# Refining a minibinder against a Rab-7a-like protein

The target is Ras-related protein Rab-7a-like isoform X1, from the nasuta subgroup: MDQLMDISLYIKSRPNIVLLGDDFVGKTSLIYRYINEETSGKCETLRGADLFTKELTINDILFSLKIWEWGHEGLFDTSTSSYRKINCCIFVFDVTYRKSFESLNFWRDKFFLRAEKNPNEFPVALVGTKIDLENEREVSKQEAEDWCKSFSIPYFECSAKDDINVQDVFEAMTAKLAMKCIPKEIRIRNNK

The starting design is an 87-residue minibinder: LSLTKEEKRELRKDLKRILKELEEANKDDIFVVANVEEELRALERAKRSGDPEDYLKVTVNLIVIAADVGDKRAIKEAMDLLIKYFG

A model of the two together, with the target as the first chain:
């Protein structure tokens, strides 16, 4: 009976994190690097969206992260009520491909229009991928940081190939989610 | 916590039915479908473990999913199971 008094914390420890960005910017590779094939992460495909899970413990709270990779058109046709269930958004572009950076305005605007959330109060990060291909860079770090300033979005540059900063992104965003973890006790009624 | 073999079998049957009904009613919501499928897998793990705590966790998670979508019938049915087997 006492175990049921922690239901609200149990619920909040299963957040939905979505990665948004153009195809082929490296979203899948980031997720695979973070999950580490030696852990129990799972890949499921649900209506064109890939779902991965990762467990970790922060401050004695066991989190079970649901990490979603959304496809371009299939997922954007999802109902507005579904967008409300997203707890964190990671925008992803490829530093070697300027068009993927230019698309970020579309991804951001579409997401926040559908989610009906305040960008200044919602956990968001920007990730620039493929920094291992520095000789092919088309988007400077400063440009990406400037894009982030209007909403105080943290910017990370990552390489899934070289395992640079991948864990840092997910840890930073999970820490923000842990700070927002407000216990909601679901009281089990004994009136029967 | 203790459950007899018969109670485990009946509880599994009821949990699976309610989960499947919730999934069908919400088949266009990928987050609900994912949560239901996770609990269906957890229910199979509970069958293998035999641990009443695993059944309790599935029952509680069903209430959460039903509450998230506002399915008052599913909430009531799952609460009744919680009280009946774990109250």
């Amino acid at each position: 009976m006492d175990q049921l008094m922690d239901i609200s914390l149990y619920i909040k420890s299963r957040p939905n994190i979505v990665l948004l960005g153009d195809d082929f910017v490296g979203k899948t590779s980031l997720i695979y690097r973070y999950i580490n094939e030696e852990t129990s992460g799972k890949c499921e495909t649900l209506r064109g969206a890939d779902l991965f899970t990762k467990e970790l413990t922060i401050n004695d709270i066991l989190f079970s992260l649901k990490i979603w990779e959304w496809g371009h058109e299939g997922l954007f046709d999802t109902s507005t009520s579904s967008y409300r269930k997203i707890n964190c958004c990671i925008f992803v572009f490829d530093v070697t491909y300027r068009k993927s950076f230019e698309s970020l305005n579309f991804w951001r605007d579409k997401f926040f229009l559908r989610a009906e959330k305040n960008p200044n109060e919602f956990p968001v990060a920007l990730v620039g991928t493929k920094i291992d291909l520095e000789n092919e860079r088309e988007v400077s770090k400063q440009e990406a940081e400037d894009w982030c300033k209007s909403f105080s979005i943290p910017y990370f540059e990552c390489s899934a190939k070289d395992d640079i900063n991948v864990q840092d992104v997910f840890e930073a965003m999970t820490a923000k989610l842990a700070m927002k973890c407000i216990p909601k006790e679901i009281r089990i009624r004994n009136n029967k | 916590l203790s459950l007899t073999k018969e109670e485990k079998r009946e509880l599994r049957k009821d949990l699976k039915r309610i989960l499947k009904e919730l999934e069908e009613a919400n088949k266009d919501d990928i987050f609900v479908v994912a949560n239901v499928e996770e609990e269906l897998r957890a229910l199979e793990r509970a069958k293998r473990s035999g641990d009443p705590e695993d059944y309790l966790k599935v029952t509680v998670n069903l209430i959460v999913i039903a509450a998230d979508v506002g399915d008052k019938r599913a909430i009531k049915e799952a609460m009744d199971l919680l009280i009946k087997y774990f109250g």

The binder meets the target mainly through its second and third helices. On helix 2, Ile30, Phe31, Val33 and Ala34 cover a target patch that includes Leu46, Trp68 and Trp70. Further along, Glu38 and Glu39 pair with target Arg14, and Arg41 pairs with target Glu44. Helix 3 lies against a target helix carrying Ile7 and Tyr10, and against nearby Ile11.

All structures here, and the binding outcomes drawn from them, are computed rather than measured. Each step mutates the best design so far, called the reference, and is compared with it.

## Step 1: N61D

Binding after N61D is predicted to be about the same. On binder helix 3, Asn61 rests against target Tyr10. Asp61 keeps that contact, adds a hydrogen bond to the tyrosine and forms a salt bridge with target Arg14.

The binder also shifts, and its Asp29 loses a salt bridge to target Lys85. The gains and losses may cancel, so an attractive new contact has to be weighed against the whole interface. The starting design remains the reference.

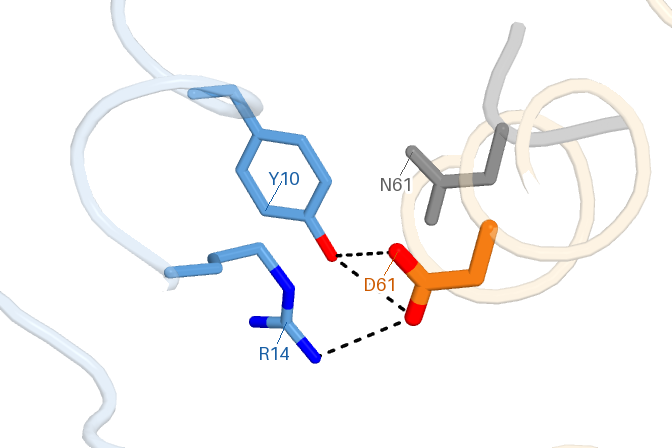
N61D beside target Tyr10 and Arg14, with the old side chain in gray, the new one in orange and target residues in blue. Only one of the repeated predictions is pictured each time, with dashes for its possible hydrogen bonds; the text follows the consensus of the predictions, so the two can differ.

## Step 2: E37H

The prediction flags E37H as probably much tighter than the reference. Glu37, on binder helix 2, has no steady partner, whereas His37 forms a hydrogen bond with target Glu44. The likely benefit is that a negative charge near an acidic target residue gives way to a hydrogen-bond donor. E37H is carried forward.

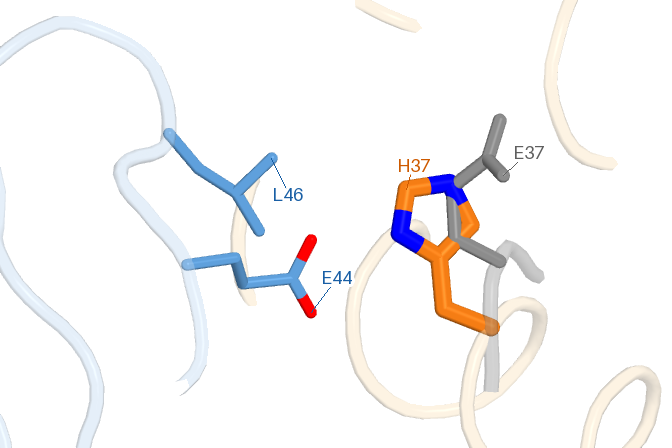
E37H with target Glu44 and Leu46.

## Step 3: I30P and K57A

For I30P with K57A, the computed verdict is strongly destabilizing for binding. In the reference, Ile30 begins binder helix 2 and nestles against target Leu46, Arg47 and Trp68, while Lys57 on helix 3 has no lasting contact.

The variant cannot be placed reliably on the target, so its contacts are unknown. Proline may cover the patch less well than isoleucine, but this step cannot separate the two mutations. The reference is unchanged.

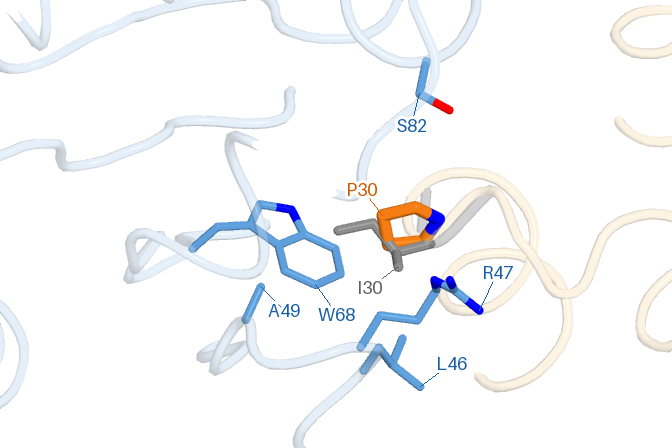
I30P laid onto the earlier design's pose, with target Leu46, Arg47, Ala49, Trp68 and Ser82.

## Step 4: L62V

Modelled binding after L62V is essentially unchanged. Neither leucine nor valine at this position on binder helix 3 engages the target steadily, which probably explains why shortening the side chain matters so little. Leu62 stays.

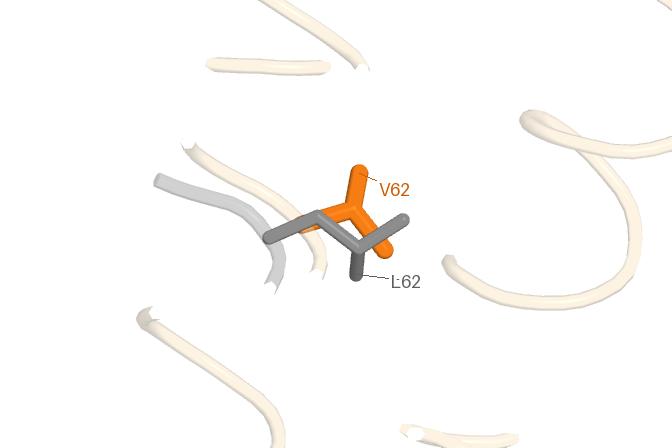
L62V, with no target residue close enough to be drawn.

## Step 5: I30P and A67Q

I30P with A67Q is flagged in the prediction as probably looser than the reference. Binder Pro30 still touches target Leu46 but trades Arg47 and Trp68 for Ala49 and Asp77. Position 67, on binder helix 3, has no steady contact before or after.

As the binder moves, its Asp28 and Asp29 lose their salt bridges to target Arg47 and Lys85, though Asp29 finds target Ser79. This second setback involving Pro30 casts suspicion on the proline without isolating it. Neither mutation is kept.

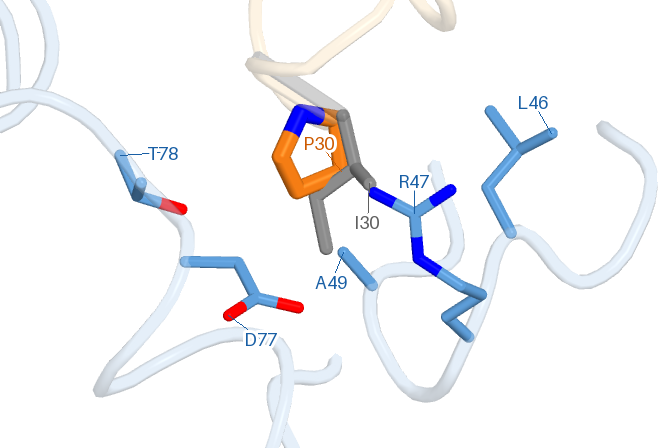
I30P with the old binder laid onto the new pose, near target Leu46, Arg47, Ala49, Asp77 and Thr78.

## Step 6: K57A and D68E

Together, K57A and D68E are predicted to be strongly stabilizing for binding. Both lie on binder helix 3. Ala57 settles against target Tyr10, where Lys57 has no steady contact. Asp68 only grazes target Lys85, and Glu68 has no regular partner.

The binder adopts a new pose in which its Glu38 pairs with target Lys12 and its Asn35 leans on target Arg14. There are apparent costs: Glu38 nears the like charge of target Glu55, and binder Glu39 loses a hydrogen bond to Tyr10. A small alanine may let the helix approach the aromatic ring more closely, but the credit belongs to the pair, especially as K57A also appears in the unfavorable step 3. Both mutations join E37H in the reference.

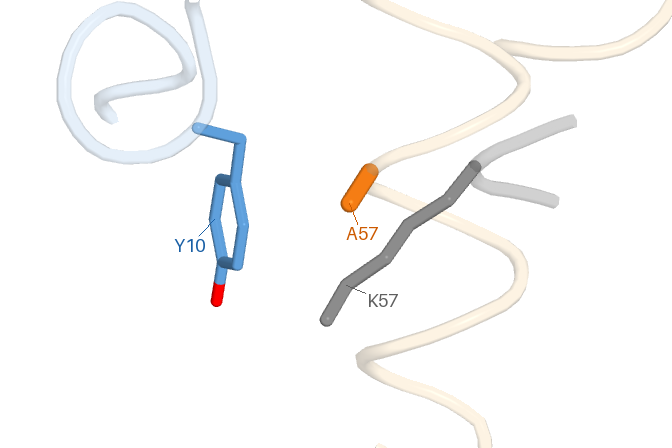
K57A beside target Tyr10.

## Step 7: N35V and E53W

Binding after N35V and E53W is expected to be much weaker. Asn35, on binder helix 2, lies against target Arg14 and makes a backbone hydrogen bond with it, while Val35 merely brushes target Tyr10 and Lys66. On helix 3, Glu53 touches Tyr10, but Trp53 finds no steady contact despite its size.

The binder shifts, and its Glu38 parts from target Lys12. Either mutation could be unsettling the pose, and both are discarded.

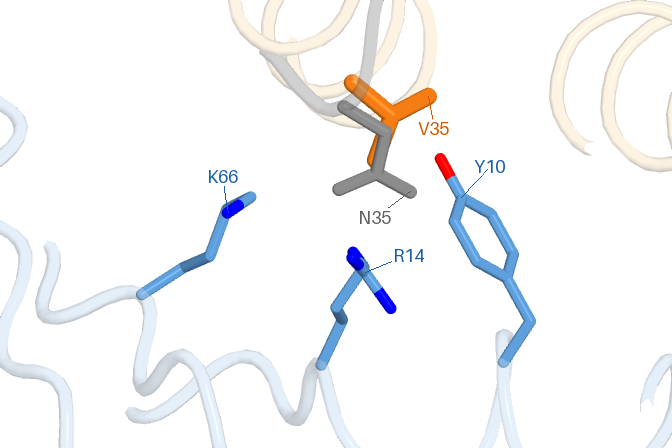
N35V with target Tyr10, Arg14 and Lys66.

## Step 8: E38Y and E39D

The prediction marks E38Y with E39D as probably far looser than the reference. On binder helix 2, Glu38 forms salt bridges with target Lys12, Arg14 and Lys66 and a hydrogen bond with Ser64. Its neighbor Glu39 also pairs with Lys12 and Arg14.

Neither replacement holds a steady contact. Tyrosine removes a charge and aspartate shortens the reach of another, suggesting that this basic patch suits long acidic side chains. Both glutamates stay.

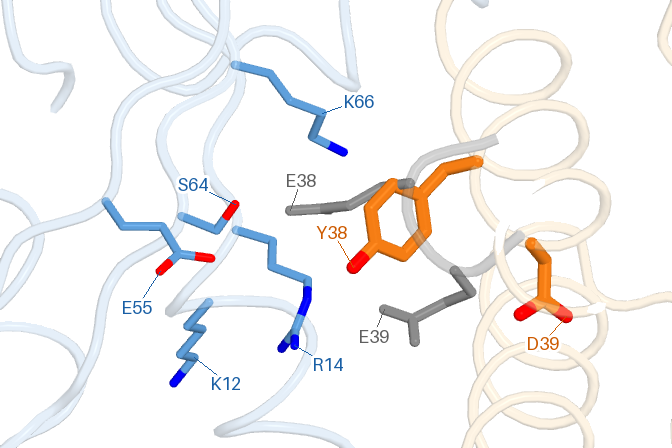
E38Y and E39D with target Lys12, Arg14, Glu55, Ser64 and Lys66.

## Step 9: V32K and E53D

The computed verdict on V32K with E53D is a large destabilization of binding. Val32, on binder helix 2, has only glancing contact with target Lys85. Lys32 presses against it, bringing positive charges together. Binder Asp53, meanwhile, lacks the contact that Glu53 makes with target Tyr10.

Repulsion and lost packing could both contribute, and the shifted binder again loses its Glu38 salt bridge to target Lys12. The reference stands.

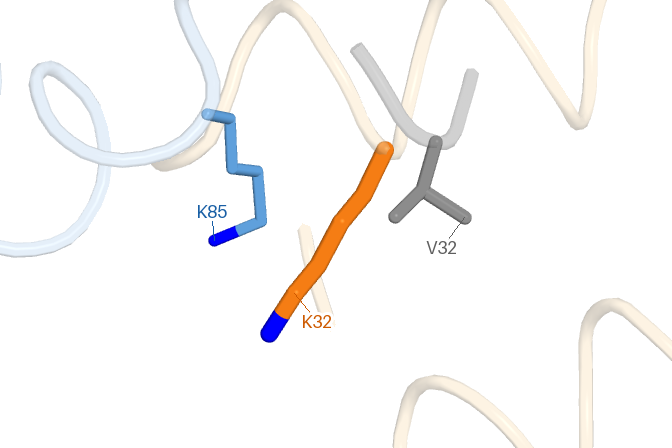
V32K beside target Lys85.

## Step 10: H37N and E53L

Predicted binding after H37N and E53L is much weaker. Binder Asn37 preserves the hydrogen bond and packing that histidine makes with target Glu44, so the contacts there do not explain the drop. Binder Leu53 loses touch with target Tyr10, and the pose shifts.

Tryptophan, aspartate and leucine at position 53 have now all missed Tyr10. This hints that Glu53 helps hold the pose, although each replacement comes with another mutation. Neither change is adopted.

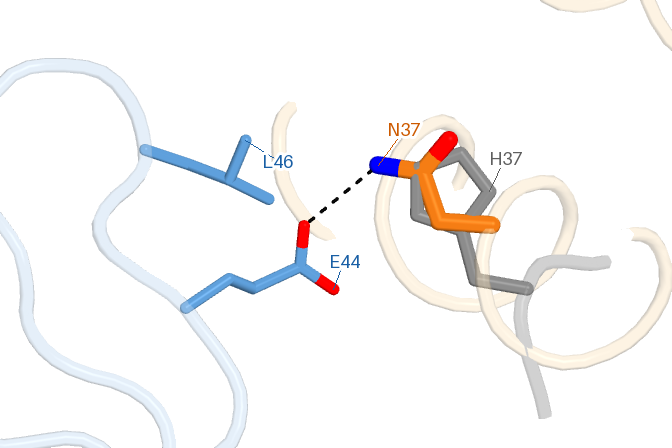
H37N with target Glu44 and Leu46.

## Step 11: I30P and K72E

I30P with K72E is flagged as probably far looser in the modelled complex. In the current reference, binder Ile30 contacts target Leu46, Arg47, Trp68 and Trp70. Pro30 keeps all but Trp70. Position 72, on binder helix 4, has no steady contact with either charge.

The binder moves, and its Asn35 no longer rests on target Arg14. Proline has now fared poorly alongside three different mutations, which suggests that isoleucine fills this patch better. The pair is dropped.

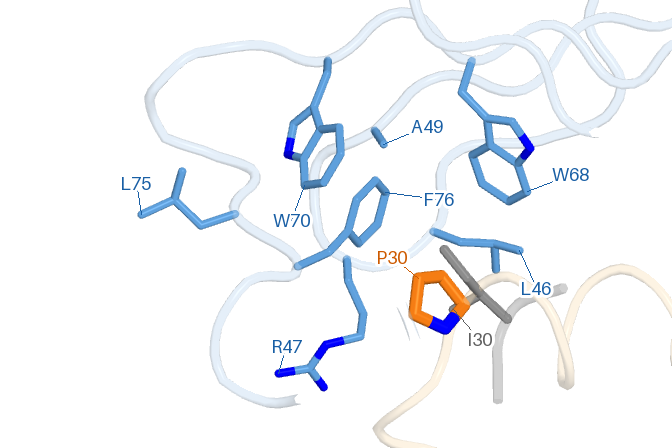
I30P among target residues including Leu46, Arg47, Trp68 and Trp70.

## Step 12: R9K and H37R

R9K with H37R is computed to be strongly destabilizing for binding. Position 9, on binder helix 1, makes no steady contact in either form. Binder Arg37 replaces histidine's hydrogen bond and packing at target Glu44 with a salt bridge.

Opposite charges look appealing, but the pose changes: binder Phe31 leaves target Trp70, and binder Glu38 leaves target Lys12. Arginine may be too long for this arrangement, though an indirect effect of R9K is possible. The reference keeps Arg9 and His37.

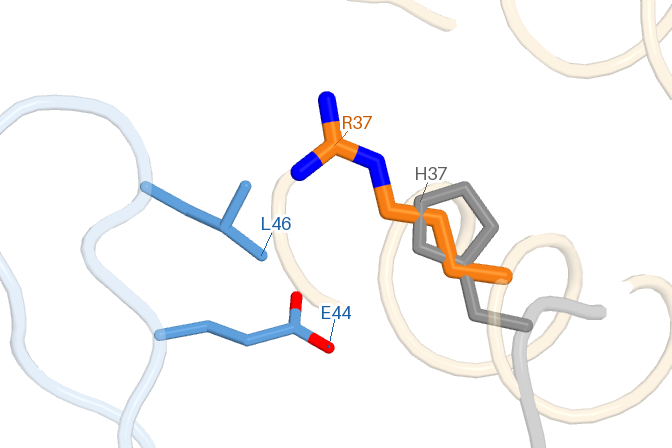
H37R with target Glu44 and Leu46.

## Step 13: E39Q and N61Y

Binding after E39Q and N61Y is predicted to be far weaker. Binder Gln39 is similar in shape to glutamate but uncharged, and it loses the salt bridges to target Lys12 and Arg14. Binder Asn61, in the current reference, hydrogen-bonds to the backbone of target Tyr10 and Lys12, whereas Tyr61 only skims Arg14.

The lost charge and a ring too bulky to sit close to the backbone are both plausible causes. Neither mutation is retained.

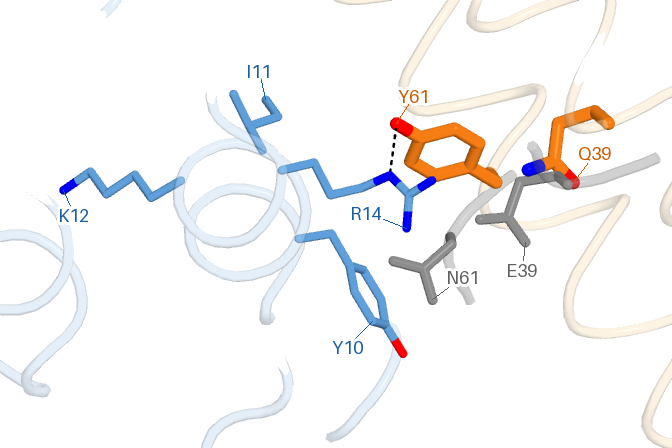
N61Y and E39Q with target Tyr10, Ile11, Lys12 and Arg14.

## Step 14: R41Y and R45Y

The prediction flags R41Y with R45Y as probably much looser than the reference. Both sit on binder helix 2. Tyr41 offers target Glu44 a hydrogen bond in place of arginine's salt bridge, and Tyr45 loses a faint contact with target Glu55.

Removing positive charge near these acidic residues may loosen the helix, which would fit binder Glu38 and Glu39 both separating from target Lys12. The arginines stay.

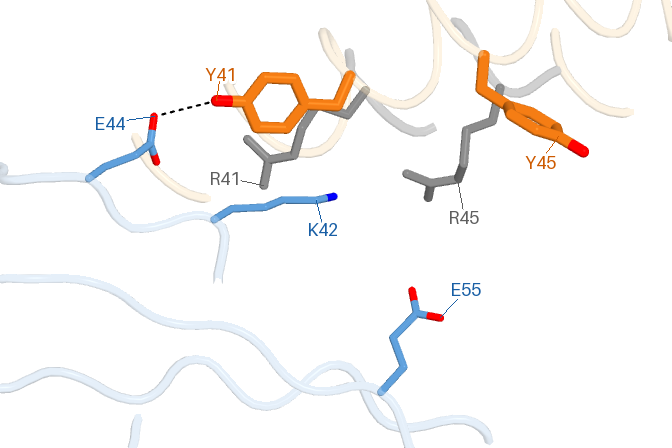
R41Y and R45Y with target Lys42, Glu44 and Glu55.

## Step 15: V60F and N61W

For V60F with N61W, the predicted verdict is destabilizing for binding. On binder helix 3, Val60 fits against target Ile7, Tyr10 and Ile11, while Phe60 touches Tyr10 and Ile188. Binder Trp61 lies against target Tyr10 and Arg14 but gives up asparagine's hydrogen bonds to the target backbone.

The larger rings seem to push the binder into a different pose, and new backbone hydrogen bonds from its Asp28 to target Thr78 and Ser79 apparently do not make up the difference. Both mutations are set aside.

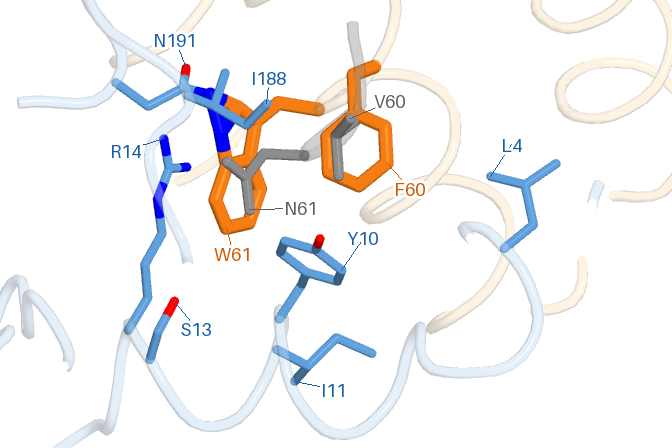
N61W and V60F with target residues including Tyr10, Ile11, Arg14 and Ile188.

## The resulting design

The best design is the one from step 6, carrying E37H, K57A and D68E. Its interface is modelled with confidence, and its predicted binding is far better than that of the starting design.

Its sequence is: LSLTKEEKRELRKDLKRILKELEEANKDDIFVVANVHEELRALERAKRSGDPEDYLAVTVNLIVIAAEVGDKRAIKEAMDLLIKYFG

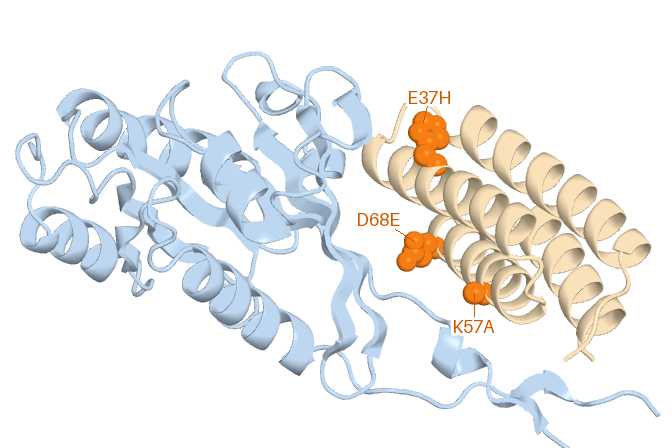
The whole final complex, with the target in pale blue, the binder in pale orange and the side chains that differ from the start as orange spheres.

## What this target wants from a binder

The predictions favor hydrophobic side chains at the start of binder helix 2, where Ile30, Phe31, Val33 and Ala34 cover the target patch around Leu46, Trp68 and Trp70. Further along, they favor long acidic side chains at 38 and 39 facing the target's basic cluster of Lys12, Arg14 and Lys66, with His37 and Arg41 facing target Glu44. Histidine at 37 is the only gain traced to a single mutation, and the other preferences are inferred from contacts and paired changes.

On binder helix 3, the favored surface is mostly compact. Ala57, Val60 and Val64 lie along the target stretch from Ile7 to Ile11, Asn61 bonds to the target backbone, and Glu53 reaches target Tyr10. Glu68 comes along with Ala57 but has no evident role in the interface.

The predictions argue against binder variants with proline at 30, a positive charge at 32, glutamate or arginine at 37, shortened or neutralized acids at 38 and 39, replacements for Glu53, or aromatic rings at 41, 60 and 61. Many unfavorable variants also lose the contacts of binder Asn35 with target Arg14 and binder Glu38 with target Lys12, even when the mutations lie elsewhere, so a new contact is most promising when it leaves that arrangement intact.